Binder design against the SnoaL-like protein of Pusillimonas noertemannii

Target sequence: MKRHTVQALEATLGHRLAIEELNAWVAHCLDHKTYQEMADAFTEDAVYISGPRALTGPEEIVQFFEQRRQKGGPRSTRHMGDGLRLQFSDDGRKAMGRSVWISYACNAEAPVDTLSAFMVADFEDSYVLQDDGMWRISERVIRPVFKNPEAAPAA

Starting minibinder, 64 residues: MSAFEKRYEELEAKGLDDETFQNDLMRLAKRFERAGELTDADAELVEAKLEEIAARGNVGDYSI

Co-folded model of the target and the binder:
Amino acid sequence: MKRHTVQALEATLGHRLAIEELNAWVAHCLDHKTYQEMADAFTEDAVYISGPRALTGPEEIVQFFEQRRQKGGPRSTRHMGDGLRLQFSDDGRKAMGRSVWISYACNAEAPVDTLSAFMVADFEDSYVLQDDGMWRISERVIRPVFKNPEAAPAA
Amino acid sequence: MSAFEKRYEELEAKGLDDETFQNDLMRLAKRFERAGELTDADAELVEAKLEEIAARGNVGDYSI
């Protein structure tokens, strides 16, 4: 993936901003536990690979997080994604993304008196522009770089 | 040899650690499945390998 000229960036500016907003929305839903609202961020055939699982489609993705919340007790998180690099397909209807995500987590209700880093991970994403004009995640592969097992979900 | 098996052998030859290999294997399998190119035998191969990896205990359960 290479840096783009100003002209190439201008040609895709609104699309890049929409994908940035999409990722911010997912982070918000994870952090505020509005998992059902996160479903719209994914295509019906989306693949989400995090840990030992591959989840397929919005329903499996949402149910994984709901089930973990129900079994795990109180937990507070903040997810911060940055450094998103994008490459668009020739027809502009698909994109590949690469970014780094940092998560802080603690198995307790906020506020938490200490900084408890959980994970820094590389995100390998694919996105699709669908007929309703929305970008959605069609593939997300999460590759841990730093892990703190003491901050892992309880369930 | 199926197209999936060729890609699987290339992946296995990289000598990746279990966590990285598991992630790459799942991505590869799901891409073939979405393209309609993952045979039943290919799916059985994937399941068997994931069970082998789990039995080794080198991959922790995590999610971001």
């Amino acid at each position: 993936m290479k840096r783009h000229t100003v002209q190439a960036l201008e040609a895709t500016l609104g699309h890049r901003l929409a994908i940035e907003e999409l990722n911010a929305w997912v982070a918000h839903c994870l952090d505020h536990k509005t998992y059902q609202e996160m479903a719209d961020a994914f295509t019906e055939d989306a693949v989400y690979i995090s840990g030992p699982r591959a989840l397929t489609g919005p329903e499996e993705i949402v149910q994984f997080f709901e089930q973990r919340r129900q079994k795990g007790g109180p937990r507070s998180t903040r997810h911060m994604g940055d450094g998103l690099r994008l490459q668009f397909s020739d027809d502009g209807r698909k994109a590949m993304g690469r970014s780094v995500w940092i998560s802080y987590a603690c198995n307790a209700e906020a506020p938490v008196d200490t900084l408890s880093a959980f994970m820094v991970a590389d995100f390998e994403d694919s996105y699709v522009l669908q007929d309703d004009g929305m970008w959605r995640i069609s593939e997300r592969v999460i590759r841990p770089v730093f892990k703190n097992p003491e901050a892992a979900p309880a369930a | 040899m199926s197209a999936f098996e060729k890609r699987y052998e290339e992946l296995e030859a990289k000598g990746l650690d279990d966590e990285t290999f598991q992630n790459d294997l799942m991505r590869l399998a799901k891409r073939f499945e979405r393209a309609g190119e993952l045979t039943d035998a290919d799916a059985e191969l994937v399941e068997a390998k994931l069970e082998e990896i789990a039995a080794r205990g080198n991959v922790g359960d995590y999610s971001i």

All structures and binding outcomes here are computed predictions, not measurements.

1. D24R/Y62F in the binder is expected to lower affinity relative to the reference, meaning the best design so far, here the starting sequence. Neither design can be placed reliably on the target, so the comparison is tentative and no contacts explain it. Both changes are dropped.

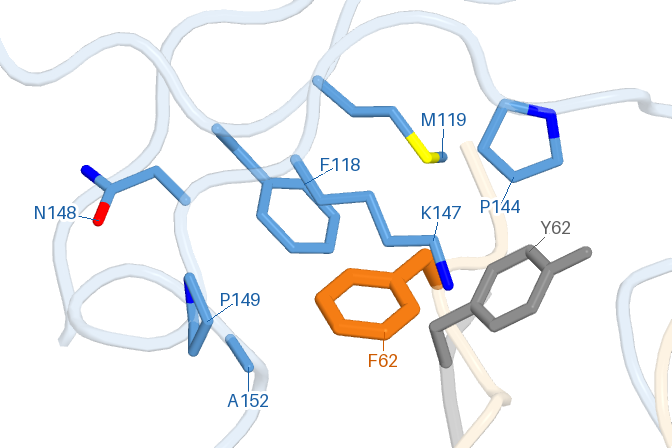
Binder Y62F near target Phe118, Met119 and Lys147, with the old side chain gray, the new one orange and target residues blue. Throughout, dashed lines are the polar contacts of just the one model drawn; the text follows the consensus of the predictions, so the two can differ.

2. The S63T variant is predicted to associate with the target more readily than the reference, and replaces it. The binder now has a well-defined placement. Thr63, in its C-terminal loop, rests against target Ser50 and Phe64 and hydrogen-bonds to the Ser50 backbone, to Arg53 and, through its own backbone, to Arg68. Threonine keeps serine's hydroxyl and adds a methyl group, which may improve packing and steady the loop.

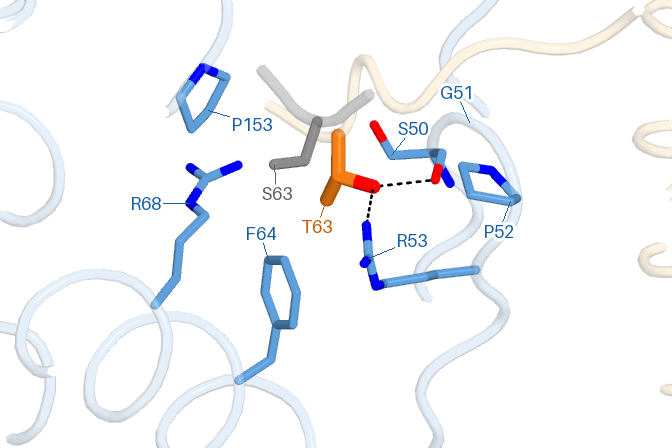
Binder S63T among target Ser50, Arg53, Phe64 and Arg68.

3. N23G/R34Y/I64A is predicted to be highly detrimental to binding and is discarded. In the reference, binder Asn23 and Arg34, both in helix 2, hydrogen-bond to the target backbone, and Arg34 pairs with target Asp45. Binder Ile64 nestles among target Phe118, Met119, Phe123 and Ile142. The variant has no reliable placement. Lost hydrophobic bulk, a lost charge or a helix loosened by glycine could each contribute.

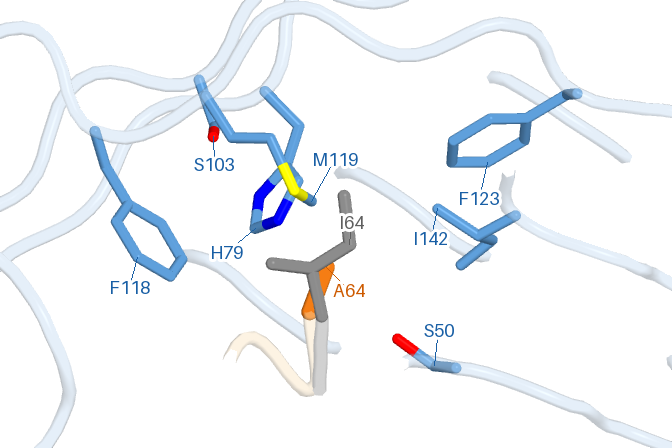
Binder I64A with target Phe118, Met119, Phe123 and Ile142.

4. As modelled, the R27V/R31P/T63A variant binds far less strongly than the reference, which stands. Its position on the target becomes uncertain. The changes remove two helix 2 arginines that form salt bridges with target Glu139, along with the hydroxyl of binder Thr63. Proline may also distort the helix, but these effects cannot be separated.

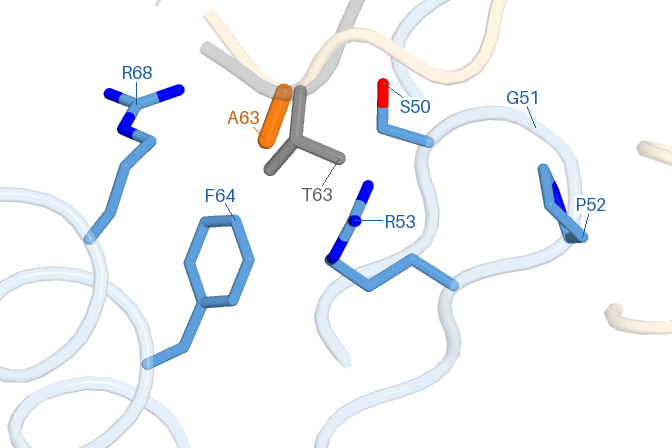
Binder T63A beside target Ser50, Arg53, Phe64 and Arg68.

5. R27T/R34K is expected to raise affinity, and both changes are kept. Binder Arg27 pairs with target Glu124 and Glu139 but also lies near the target's positive Arg98 and Arg143. Thr27 gives up the salt bridges and keeps the packing against target Val141, perhaps with less repulsion. Binder Lys34 preserves the links to target Asp45 and the Ser138 backbone. Nearby, binder Lys30 gains contact with target Ala54, while binder Gln22 and Asn23 lose contacts with target Gly51 and Ile49, respectively. Neither change can be credited alone.

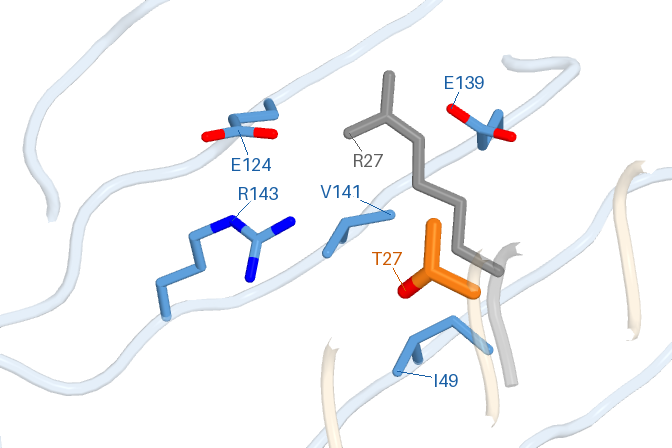
Binder R27T near target Glu124, Glu139, Val141 and Arg143.

6. The G60K variant is predicted to associate far less readily than the reference and is dropped. Binder Gly60 only grazes target Pro52, yet lysine here leaves no dependable binding geometry. That contact explains little. The loop may need glycine's small size or backbone freedom.

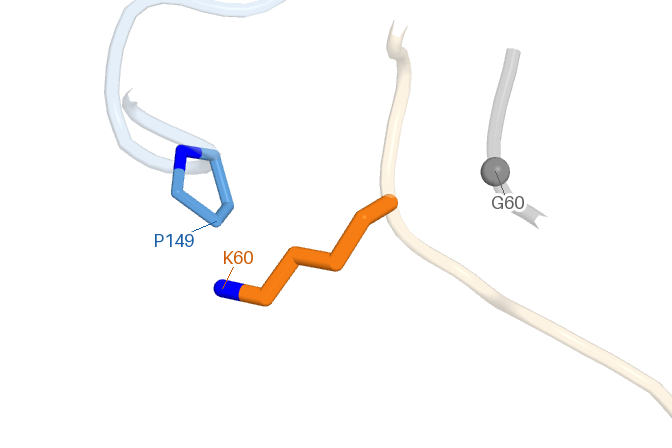
Binder G60K, overlaid on the earlier design's pose, near target Pro149.

7. E19R/N23E/K30R is computed to be very harmful to binding, so the reference stays. In helix 2 of the reference, Glu19 pairs with target Lys147, Asn23 hydrogen-bonds to target Ile142 and Arg143, and Lys30 meets target Val47, Ala54 and Thr56. The variant cannot be placed with confidence. Reversing the charge opposite Lys147 is one plausible cause.

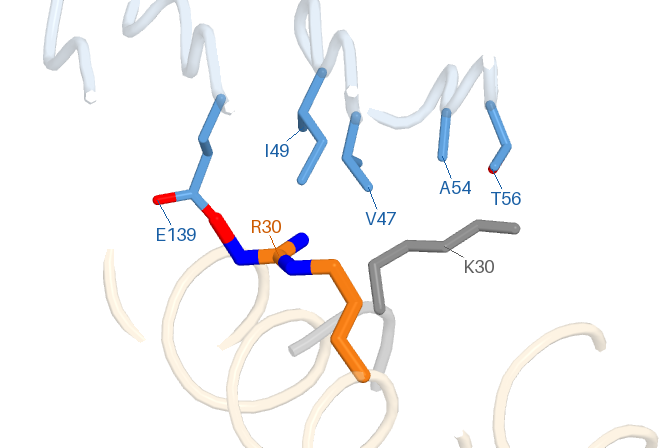
Binder K30R with target Val47, Ala54 and Thr56.

8. In the prediction, the K34N/Y62H variant binds much more weakly than the reference, and it is set aside. Short, neutral Asn34 loses the salt bridge to target Asp45. In the binder's loop, His62 still meets target Met119 and Lys147 but lacks tyrosine's contact with Phe118. Binder Lys30 also loses its packing on target Ala54. Either change, or both, could be responsible.

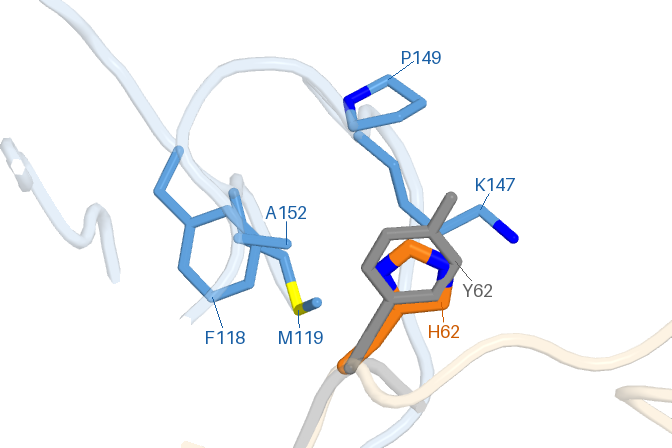
Binder Y62H beside target Phe118, Met119 and Lys147.

9. E19D/Y62W/I64M is expected to lower affinity and is not kept. Binder Asp19 retains the salt bridge to target Lys147, and Trp62 extends to target Asn148 and Pro149. Binder Met64 reaches target His79 and Trp101 through Ser103 but leaves Phe118. Binder Arg31 now pairs with target Glu124 while approaching the like-charged Arg143. The wider contacts do not clearly explain the result.

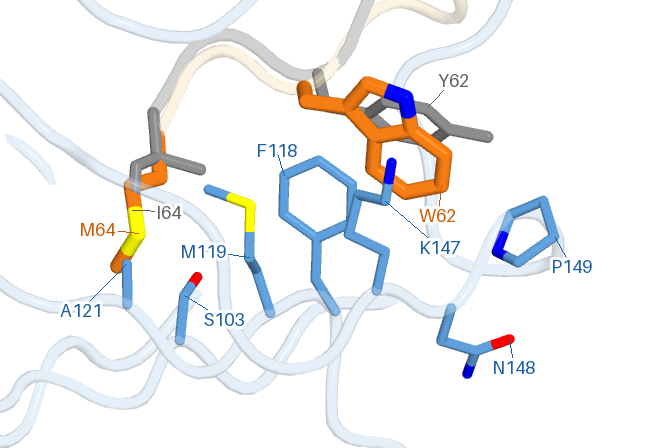
Binder Y62W/I64M among target Ser103, Phe118, Met119, Asn148 and Pro149.

10. The R31Y/Y62E variant is predicted to associate much less readily than the reference, which is retained. No trustworthy placement emerges. Tyrosine cannot reproduce binder Arg31's salt bridge to target Glu139, and glutamate probably suits target Phe118 and Met119 less well than the ring of binder Tyr62 does.

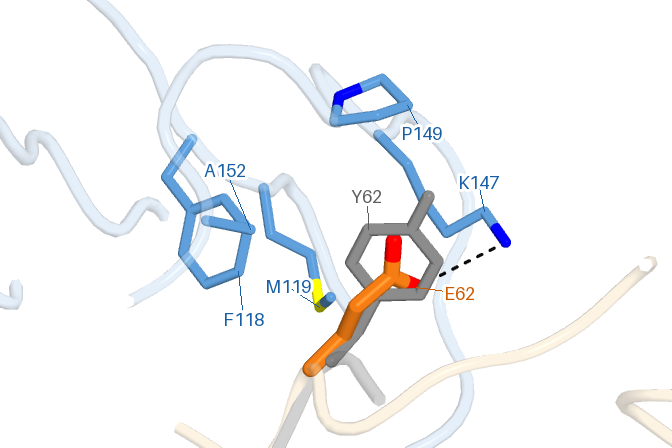
Binder Y62E near target Phe118, Met119, Lys147 and Pro149.

11. D24E is predicted to be detrimental to binding and is dropped. Either acid at this helix 2 position forms a salt bridge with target Arg143. With the longer glutamate, binder Arg31 gains a pairing with target Glu124 but also sits near Arg143, as in trial 9. That crowding of positive charges may be the cost.

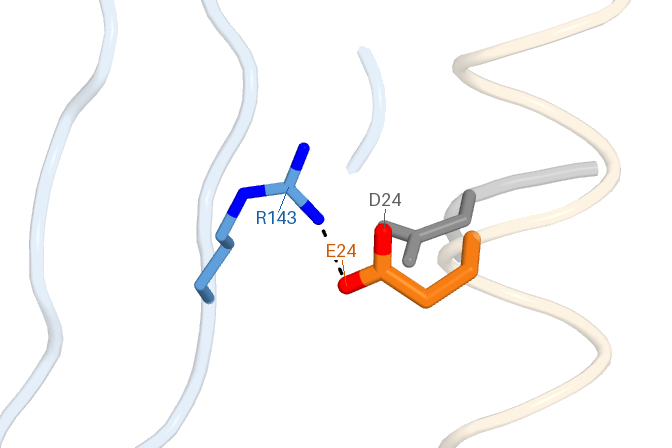
Binder D24E beside target Arg143.

12. As modelled, the R7E/Q22M/Y62E variant binds far less strongly than the reference and is discarded. Its placement is unresolved. In the reference, Arg7 in helix 1 has no lasting target contact, while Gln22 in helix 2 rests on target Pro52. Y62E recurs from trial 10, which casts suspicion on losing the aromatic ring without isolating it.

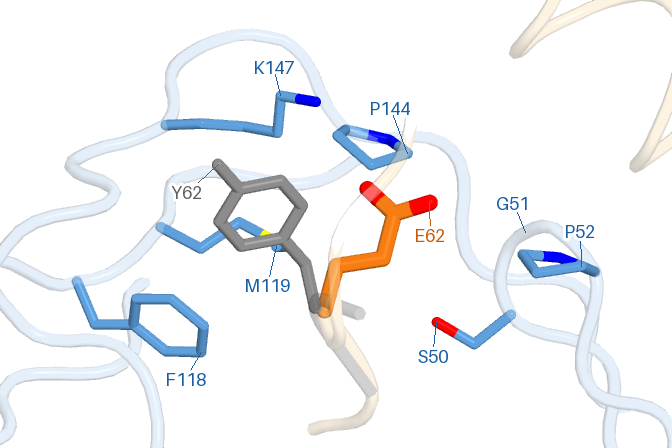
Binder Y62E with target Pro52, Phe118, Met119 and Lys147.

13. N23L is expected to raise affinity, and the variant becomes the reference. Binder Asn23 hydrogen-bonds to target Arg143 and the Ile142 backbone, whereas Leu23 lies against target Ile49, Val141 and Arg143. This single change suggests that these target strands reward nonpolar packing here more than the hydrogen bonds it replaces.

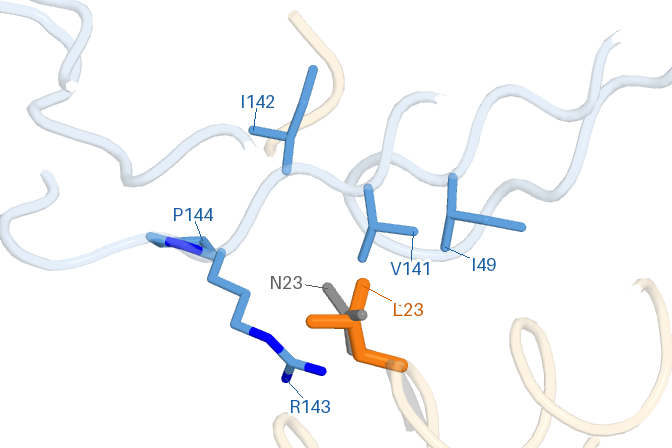
Binder N23L among target Ile49, Val141, Ile142 and Arg143.

14. The V46A variant is predicted to associate about as readily as the reference and is not carried forward. Neither valine nor alanine at this position in binder helix 3 makes a persistent target contact, which fits the neutral outcome.

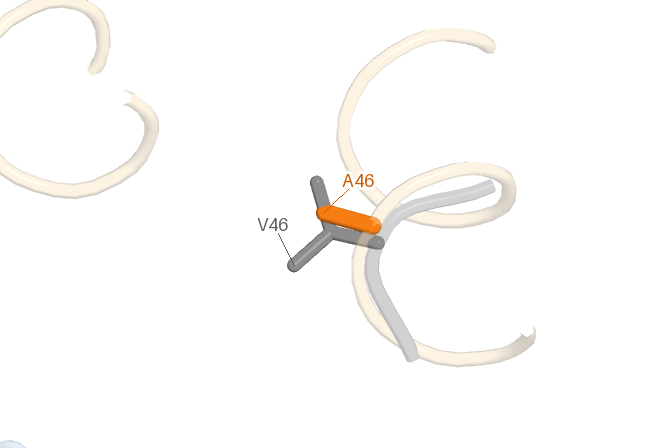
Binder V46A, with no target residue close enough to draw.

15. L23I/D40P/E52A is computed to be beneficial for binding, and all three changes are kept. Binder Ile23 stays against target Arg143 but lacks leucine's contacts with Ile49 and Val141. Positions 40 and 52, in binder helix 3, have no consistent target contact before or after. The contacts do not explain the gain, which might arise within the binder's own fold.

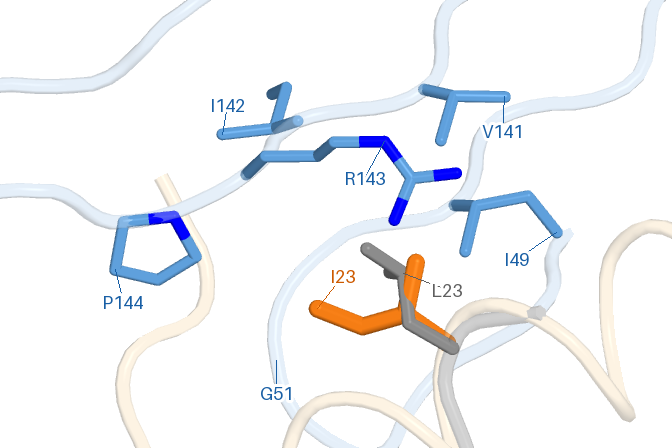
Binder L23I near target Ile49, Val141 and Arg143.

16. In the prediction, the D24P variant binds far less strongly than the reference and is rejected. Binder Asp24 forms a salt bridge with target Arg143, which proline merely brushes. The lost charge pair and strain in helix 2 are both likely contributors.

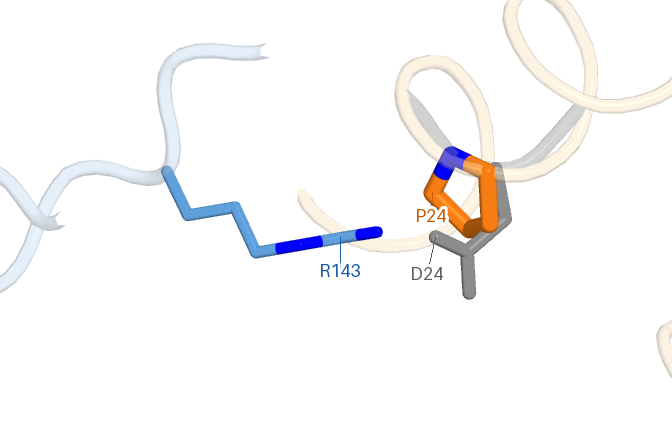
Binder D24P beside target Arg143.

The best design comes from trial 15 and carries N23I/R27T/R34K/D40P/E52A/S63T. It is predicted to bind far better than the starting design, with a confidently modelled interface.

Final sequence: MSAFEKRYEELEAKGLDDETFQIDLMTLAKRFEKAGELTPADAELVEAKLEAIAARGNVGDYTI

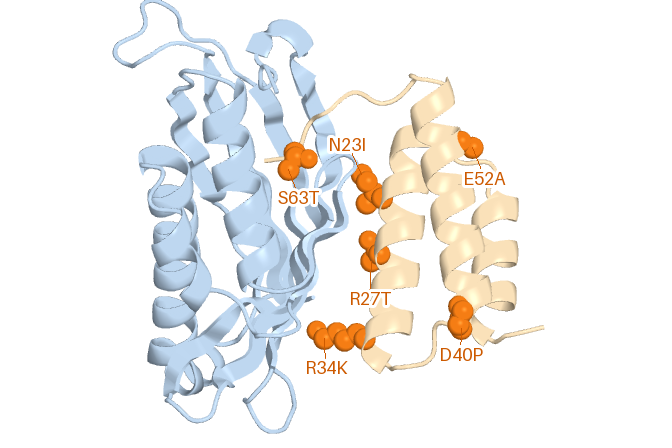
The whole final complex, with the target pale blue, the binder pale orange and side chains that differ from the start as orange spheres.

The predictions favor a binder that holds this target with both its C-terminal loop and helix 2. In the loop, they favor glycine at 60 and threonine at 63, each supported by a single change, with Thr63 combining hydrogen bonds and packing around target Ser50. Binder Tyr62 and Ile64 cover target Phe118 and Met119. An aromatic ring and a branched aliphatic side chain appear to suit those positions, though both are varied only alongside other changes.

Along helix 2, the predictions favor a nonpolar side chain at 23, and the best design has compact Thr27 against target Val141 and Lys30 across target Val47 and Ala54. Complementary charges surround this patch: binder Glu19, Asp24, Arg31 and Lys34 pair with target Lys147, Arg143, Glu139 and Asp45, respectively. Binder Met26, against target Ile49 and Pro52, and binder Asp61, paired with target Arg53, also belong to the interface but remain untested.

The predictions argue directly against lysine at binder position 60 and glutamate or proline at 24. With less certainty, they argue against breaking the other charge pairs, putting an acid at 62, or replacing Ile64 with a smaller or more flexible side chain.